Designing a nanobody against a Williamsia acetyltransferase

The target was a GNAT family acetyltransferase from Williamsia, possibly one domain of the full protein: MPSAHGVVNPVSPRPSGHGPTTPNARVWVAHTPDQAVGMVCLTEYTRMPSPRTSAAGSWGYLGHLYVRPEYRGVGIGARLVDCLLHNAEVRGYRKVILSPSELSMPLYSRHGFTRDNDVMVRRL

The starting binder was this nanobody: EVQLVESGGGLVQAGESLRLSCAASGSSISIFLGGWYRQPPGKQREGVAAITADGSTEYAESVKGRFAISKANAKNTVYLQMNSLRPEDTAVYYCKVIDIYGTYWGQGTQVTVSS

Modelled complex:
């Protein structure tokens, strides 16, 4: 019988993602033998070099972190974020950014995320 | 409780190969992700390679084409084959394993590549 700690395996990310045209994305899915119980997505963005700097770089956006309610509280979300961050470090990303909810702030803080107030938003 | 035992490091000359092993012991585990980091002398730790449960791999640009990560699920072991080694590959190499219960680190193994 699967438990709250049942078999959890990631689904290999697909570079071109599914659905609309977006930057390269990688998805990790935690699942029991019967169903998916959590996910997280890393979307890659690449900065083009400018005339004043030859440095190009990539960063990531963490999105779609979700764990089914009956599986929360046992660390699945933390494992998904850890896998995502390891992949980002292997790919050499300069940073990973996200838009947290109030409930997710403690999780992200434990993984070394901090607030940065330099982001401006124009809703369309 | 899961313990990671690393082996395979040492001193080699440039152009030679080494194979690192990282064996997880204790309870049977399902490796969600296996990976390697390294810390060169006087520098920050950096990611080297990752393998996910489905066998997909990712490599740092500096090692693509020279290093290969693999796993043997029956042995709960992650490997790093390091070919065409260069002096800049000199570092302490750390194994990392993630399962659904936690994240585990090896103690580190020294790799030294002389010119």
């Amino acid at each position: 019988m699967p438990s709250a700690h049942g078999v959890v395996n990631p689904v290999s990310p697909r570079p071109s993602g599914h659905g609309p045209t977006t930057p390269n994305a990688r998805v990790w899915v935690a699942h029991t033998p019967d169903q998916a119980v959590g996910m997280v997505c890393l979307t890659e963005y690449t900065r083009m070099p400018s005339p004043r700097t030859s440095a190009a770089g990539s960063w990531g956006y963490l999105g779609h972190l979700y764990v089914r309610p009956e599986y929360r509280g046992v660390g699945i979300g933390a494992r998904l974020v850890d896998c995502l961050l390891h992949n980002a470090e292997v790919r050499g990303y300069r940073k990973v950014i996200l838009s947290p909810s109030e409930l997710s702030m403690p999780l992200y803080s434990r993984h070394g995320f901090t607030r940065d107030n330099d982001v401006m938003v124009r809703r369309l | 409780e899961v313990q990671l035992v690393e082996s395979g490091g040492g001193l080699v000359q440039a152009g030679e190969s080494l194979r690192l092993s990282c064996a997880a012991s204790g309870s049977s585990i399902s490796i969600f992700l296996g990976g390697w980091y390294r810390q060169p002398p006087g520098k920050q730790r950096e990611g080297v390679a990752a393998i996910t449960a489905d066998g997909s791999t990712e490599y740092a640009e500096s090692v693509k084409g020279r290093f290969a990560i693999s796993k043997a699920n029956a042995k709960n072991t992650v490997y790093l084959q390091m070919n065409s080694l260069r002096p800049e590959d000199t570092a302490v190499y750390y194994c990392k394993v993630i399962d659904i219960y936690g994240t585990y680190w090896g103690q580190g193994t020294q790799v030294t590549v002389s010119s």

Residues are numbered sequentially along each chain, without an antibody numbering scheme. All structures and binding outcomes here were computed, and none was measured.

The site combined a helical stretch of the target from I76 to R91, a strand carrying R26, and a loop near the N-terminus. The binder's F32 and L33 in CDR1 and I98 in CDR3 made mostly hydrophobic contacts with the helix. Its framework Y37 hydrogen-bonded to target H86 and E89, and its E58 in CDR2 formed salt bridges with target R26 and R91. Each design was made from the best one so far, called the parent, and compared with it.

After A50→R/E58→L/Y59→L, all in CDR2, the binder was predicted to hold the target far more loosely than the parent did. No reliable pose emerged. Leucine cannot keep E58's salt bridges, and arginine may be too large for a position where alanine just grazed target H86 and V90. Y59 had only brushed target V90. The starting sequence remained the parent.

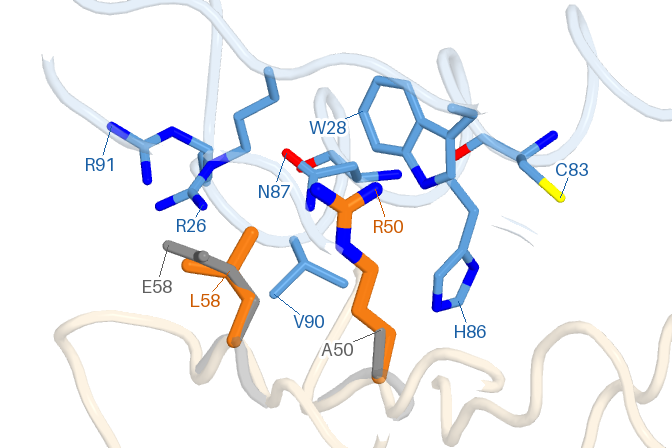
E58→L and A50→R laid onto the parent's pose, with old side chains in gray, new ones in orange, and target residues including R26, H86 and R91 in blue. Only one of the repeated predictions is pictured each time, with dashes for its possible hydrogen bonds; some don't hold up in repeat predictions, and the text doesn't count them.

Engineered into the parent, D54→T/E58→V loosened predicted binding. The binder's D54 had hydrogen-bonded to target S12, and E58 had paired with the target arginines. The new pose was uncertain, but removing negative charge beside a basic patch is a plausible cost.

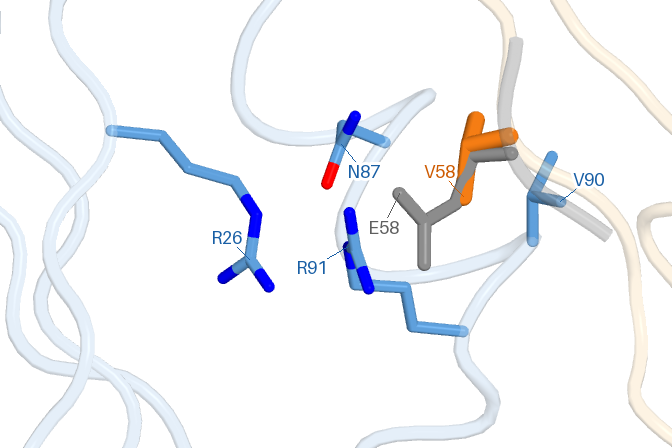
E58→V beside target R26, V90 and R91.

Relative to the parent, S30→V/E58→W/G102→E strongly disfavored complex formation in the model. S30 and G102 had only skimmed target N9 and R79, respectively, while tryptophan put a bulky neutral ring where a carboxylate had met arginines. Without a dependable pose, the damage could not be traced further.

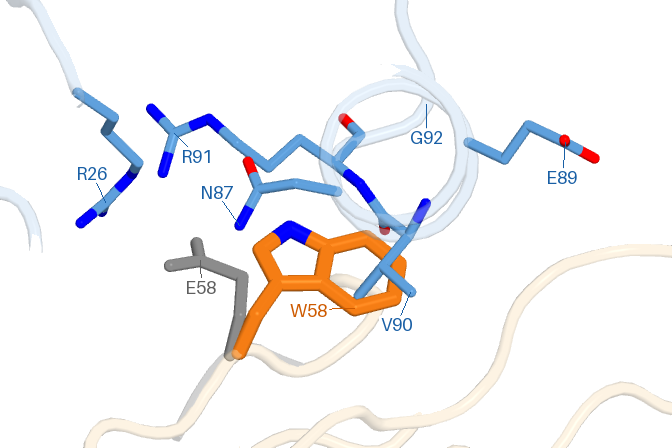
E58→W laid onto the parent's pose, near target R26, V90 and R91.

For F32→W/G55→D, the model returned improved binding. The binder's F32 had rested against target N9, P10, R79, L80 and C83. Tryptophan kept P10, R79 and L80, reached target V8, A30 and I76, and hydrogen-bonded to the V8 backbone. Its larger ring and NH donor seem suited to this spot between loop and helix, although it was not tested alone. Position 55 made no lasting contact before or after, and binder K96 lost its salt bridge to target D82. This design became the parent.

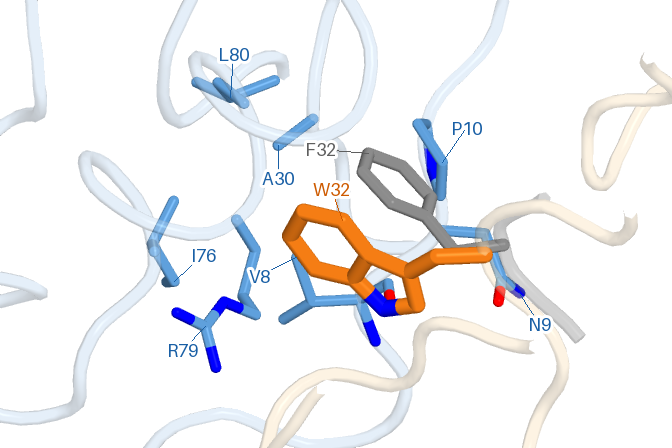
F32→W among target V8, P10, A30, I76, R79 and L80.

Applied to the new parent, G35→R/Y59→F was predicted to disfavor binding heavily. The binder's G35 had sat just within reach of target H86, and Y59 at the edge of target V90. The complex could not be placed with confidence, perhaps because a long, charged side chain has no room where glycine faced the helix.

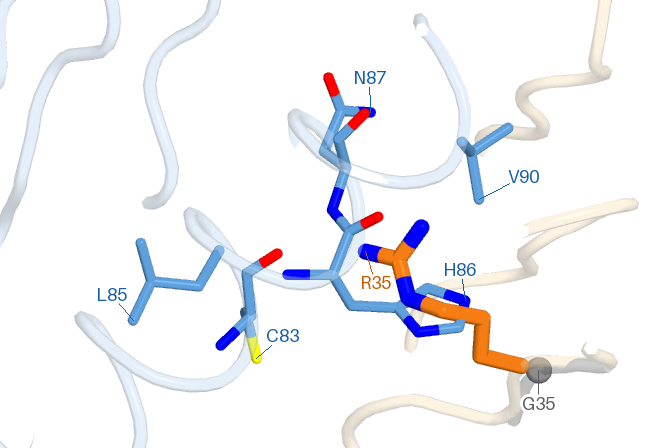
G35→R laid onto the parent's pose, near target C83, H86 and V90.

After S30→N/G102→A, the binder was expected to hold on about as tightly as the parent. Asparagine gave up S30's hydrogen bond to target N9, and alanine brushed target R79 much as glycine had. That hydrogen bond therefore looked dispensable. The parent was kept.

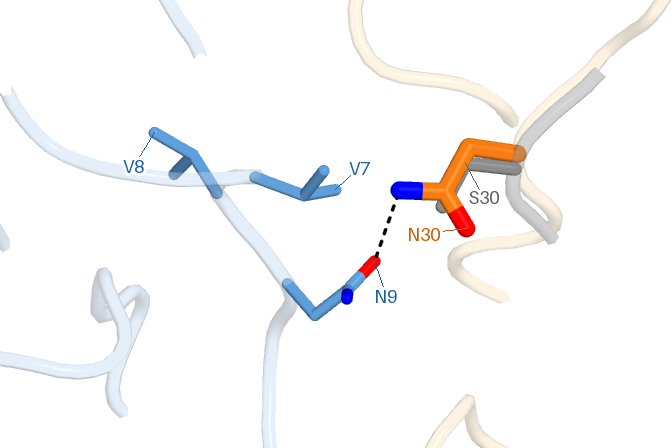
S30→N beside target V7, V8 and N9.

Introducing A53→S/D99→N/I100→L tightened modelled binding. Binder position 53 traded packing against target P10 for a hydrogen bond to the target's V7 backbone. In CDR3, N99 stayed marginal to target R79, and L100 replaced isoleucine's packing on target I76 with light touches on A4, V74, I76 and R79. The new hydrogen bond may have helped, but the contacts do not clearly explain the gain. All three substitutions were carried forward.

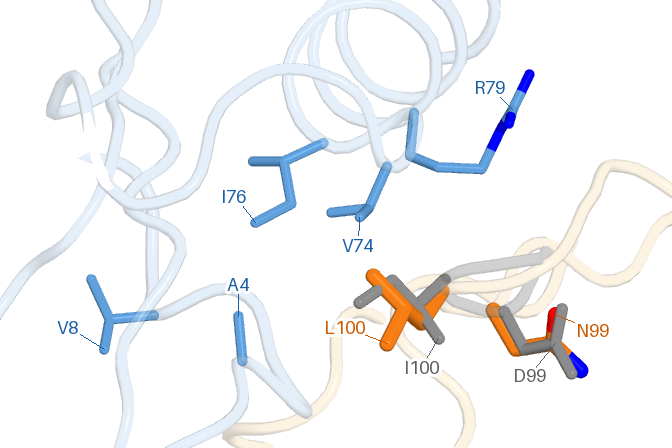
I100→L and D99→N near target A4, V74, I76 and R79.

Compared with this parent, S53→P/I98→F/L100→M made the computed complex far less favorable. No trustworthy pose was found. Proline cannot donate a hydrogen bond to target V7, and phenylalanine may not fit where I98 had nestled against target R79, D82 and C83. Methionine replaced a leucine that was only lightly engaged.

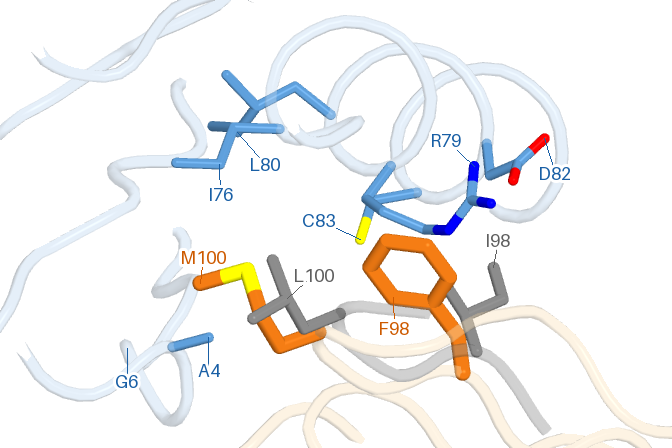
L100→M and I98→F near target I76, R79, D82 and C83.

The prediction for E58→Q/L100→E was severely impaired binding. Glutamine has nearly the shape of glutamate but lacks the charge that paired with target R26 and R91. Meanwhile, E100 would bring a charge near the target's nonpolar A4, V74 and I76. Either could be costly, and the pose was too uncertain to separate them.

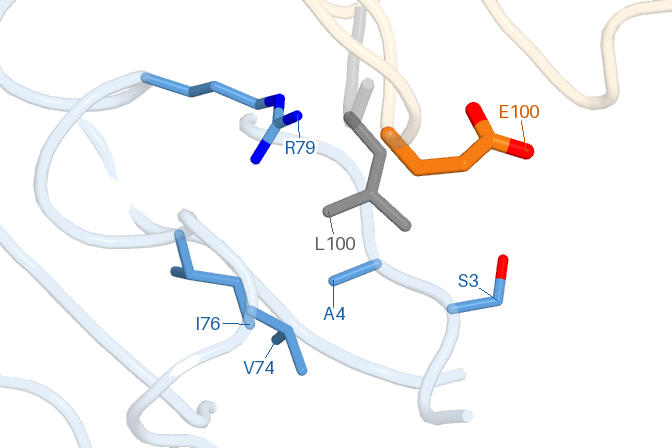
L100→E near target A4, V74, I76 and R79.

Applied to the parent, W32→N/L100→E strongly disfavored predicted binding. In this parent, W32 lay against target A4 through V7 as well as A30, I76 and R79. A small polar asparagine is unlikely to fill that space, though the glutamate may share the blame. Again there was no reliable pose.

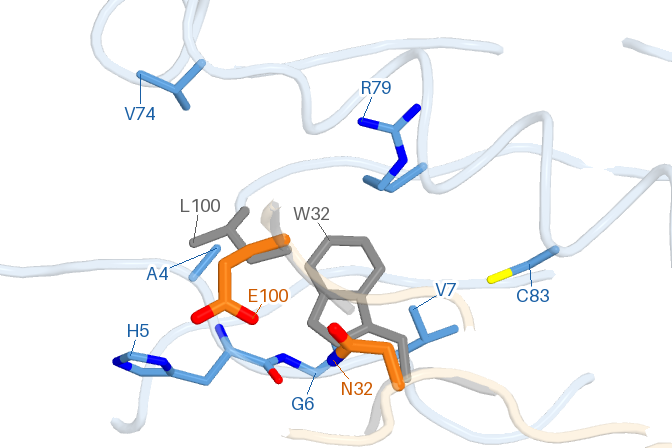
W32→N and L100→E laid onto the parent's pose, near target A4 through V7, V74 and R79.

With S30→P/I98→F, the binder's modelled grip was much looser than the parent's. Proline lost S30's contact with target H5. F98 lay against target D82 and H86, leaving isoleucine's contacts with R79 and C83 behind. Elsewhere, binder W32 came away from target A30 and I76, and binder R45 lost a salt bridge to target E89, suggesting that the disturbance spread across the interface.

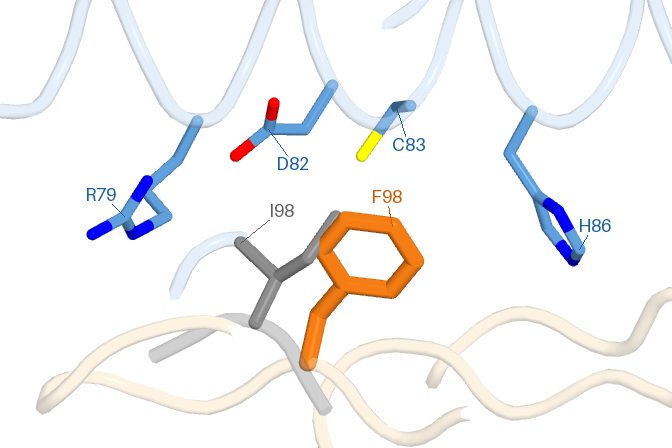
I98→F beside target R79, D82, C83 and H86.

Built into the parent, A50→V/D54→N greatly loosened predicted binding. Valine pressed against target H86 and V90, which alanine had only grazed. D54 had lain along target V8 and N9 and hydrogen-bonded to the N9 backbone, whereas asparagine scarcely reached V8. Crowding at the helix or the weaker hold on the loop could be responsible.

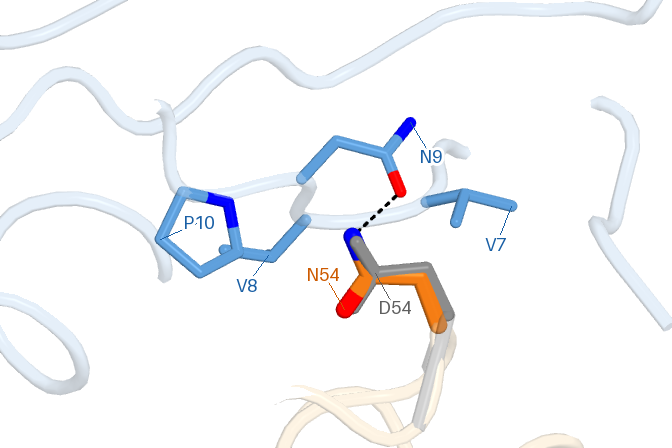
D54→N beside target V7 through P10.

Relative to the parent, L33→A/G34→S was predicted to favor complex formation. Alanine largely gave up leucine's packing on target C83 and H86, while position 34, previously out of contact, gained a backbone hydrogen bond to H86. Binder A50 settled against target H86 and V90, and binder K96 replaced R45 as the salt-bridge partner of target E89. The binder's A49 lost its backbone bond to H86, and its I98 left target R79. A smaller residue at 33 may have let the helix reseat, though the two substitutions were not separated. This design became the parent.

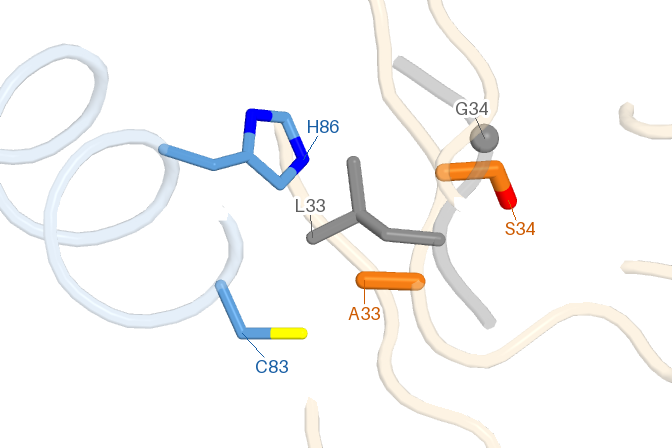
L33→A and G34→S beside target C83 and H86.

For T52→V/T103→S, the model showed essentially unaltered binding. Valine leaned on target V7, where threonine had only skirted target P10 and W28. Serine kept T103's hydrogen bond to target D82, so a hydroxyl may be enough there. Binder K96 lost its packing against target H86, and the parent was retained.

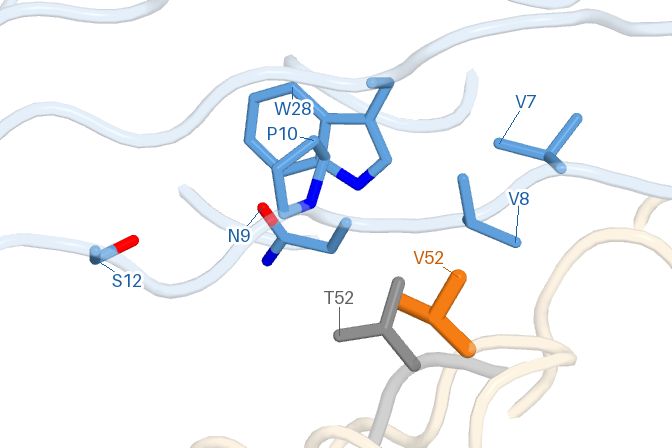
T52→V near target V7, P10 and W28.

Made in the same parent, S30→A/L100→P/G102→N sharply disfavored computed binding. L100 had packed against target I76 and made a backbone hydrogen bond to target R79. Proline, which constrains the backbone, kept neither and made only glancing contacts. Binder positions 30 and 102 stayed peripheral, while W32 shifted from target V8 to A4. Proline is the likeliest cause, but it was not isolated.

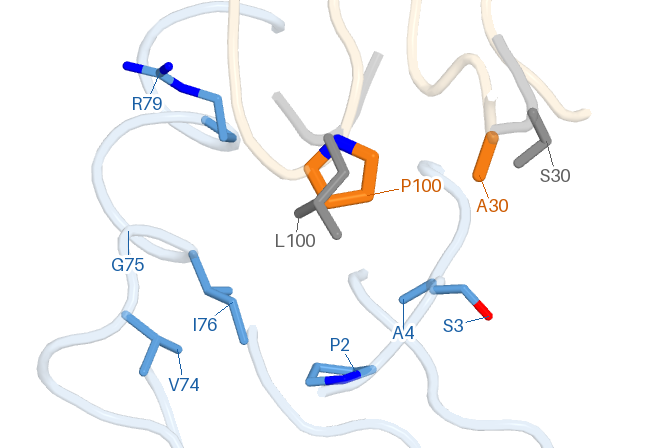
L100→P and S30→A with target A4, G75, I76 and R79.

After I29→G/D54→G/Y101→R, the binder was predicted to hold the target about as well as the parent did. Position 29 stayed out of contact, position 54 lost only a slight touch on target P10, and position 101 still just reached target R79. Aspartate at 54 thus seemed unnecessary in this parent, which was kept.

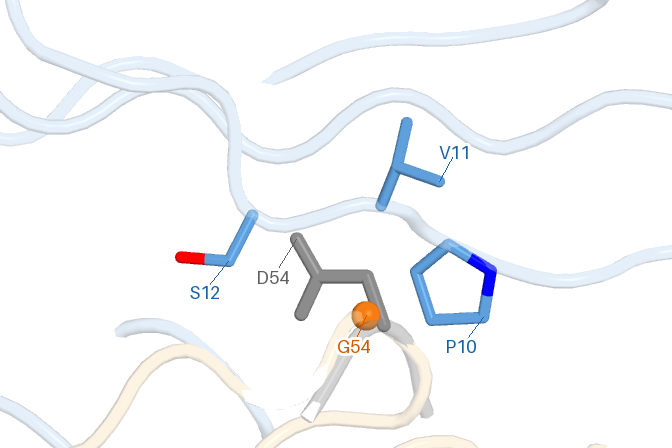
D54→G near target P10, V11 and S12.

Engineered into the parent, A33→F/T52→V loosened modelled binding by a wide margin. Phenylalanine restored packing on target C83 and H86, but binder S34 lost its backbone bond to H86, and W32 lost target A30 and C83. V52 remained marginal. Since T52→V had been tolerated in an earlier design, bulk at 33 is the more likely problem.

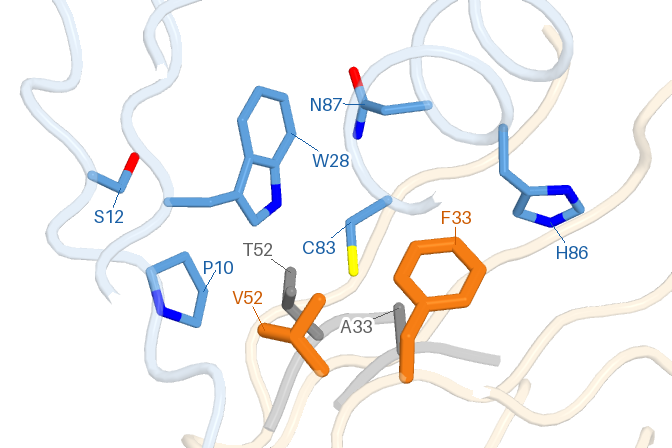
T52→V and A33→F near target P10, W28, C83 and H86.

Relative to the parent, A33→F/S53→Q was predicted to disfavor complex formation. F33 again lay on target C83 and H86. Where S53 no longer made steady contact, glutamine reached target G6 and hydrogen-bonded to the V7 backbone. Binder T52 and D54 also gained contacts with target N9, but W32 lost target V8, L80 and C83 while picking up V7. In both designs with F33, the added packing seemed to come at the tryptophan's expense.

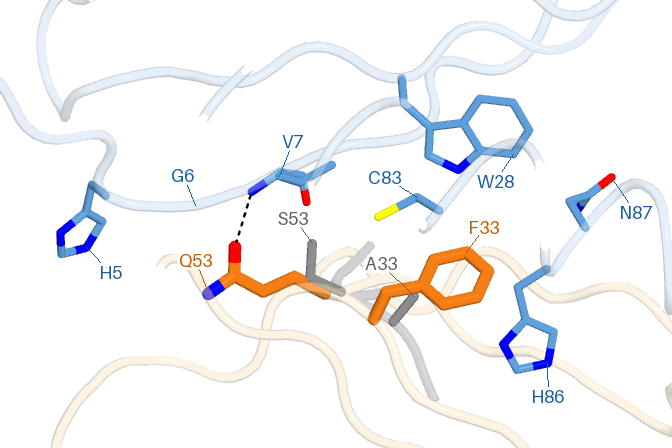
A33→F and S53→Q near target G6, V7, C83 and H86.

The best design overall carried F32→W/L33→A/G34→S/A53→S/G55→D/D99→N/I100→L. It had a confidently modelled interface and was predicted to bind far better than the starting nanobody.

Its sequence was: EVQLVESGGGLVQAGESLRLSCAASGSSISIWASGWYRQPPGKQREGVAAITSDDSTEYAESVKGRFAISKANAKNTVYLQMNSLRPEDTAVYYCKVINLYGTYWGQGTQVTVSS

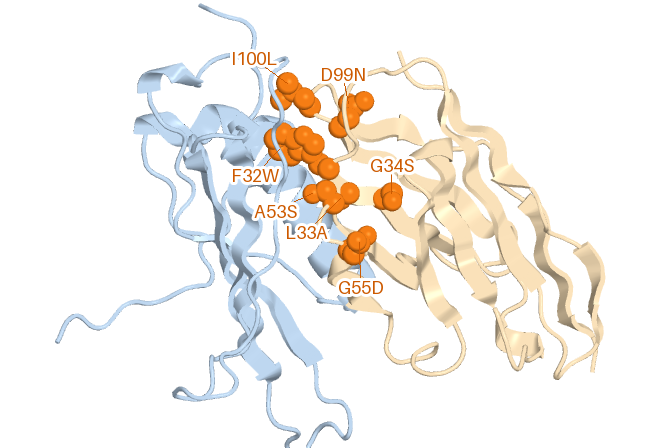
The final complex, with the target in pale blue, the binder in pale orange, and side chains that differ from the start as orange spheres.

Because substitutions always came in groups, the lessons for single positions are inferences. The predictions favor tryptophan at binder position 32, spanning target V8, A30 and the helix from I76 to C83. They also favor aliphatic side chains in CDR3, with I98 against target D82, C83 and H86, and L100 against target I76. Around target H86 they prefer small binder residues: A33, S34, G35 and A50. The polar side of the interface rests on binder E58 pairing with target R26 and R91, and on a hydroxyl at 103 for target D82. Binder Y37 and K96, which were never varied, engage target H86 and E89.

The predictions argue against removing the charge at binder position 58, shrinking 32, adding bulk at 33, 35, 50 or 98, or placing glutamate or proline at 100. Binder positions 29, 30, 52, 54, 101 and 102 each tolerated at least one substitution and appear to offer more freedom.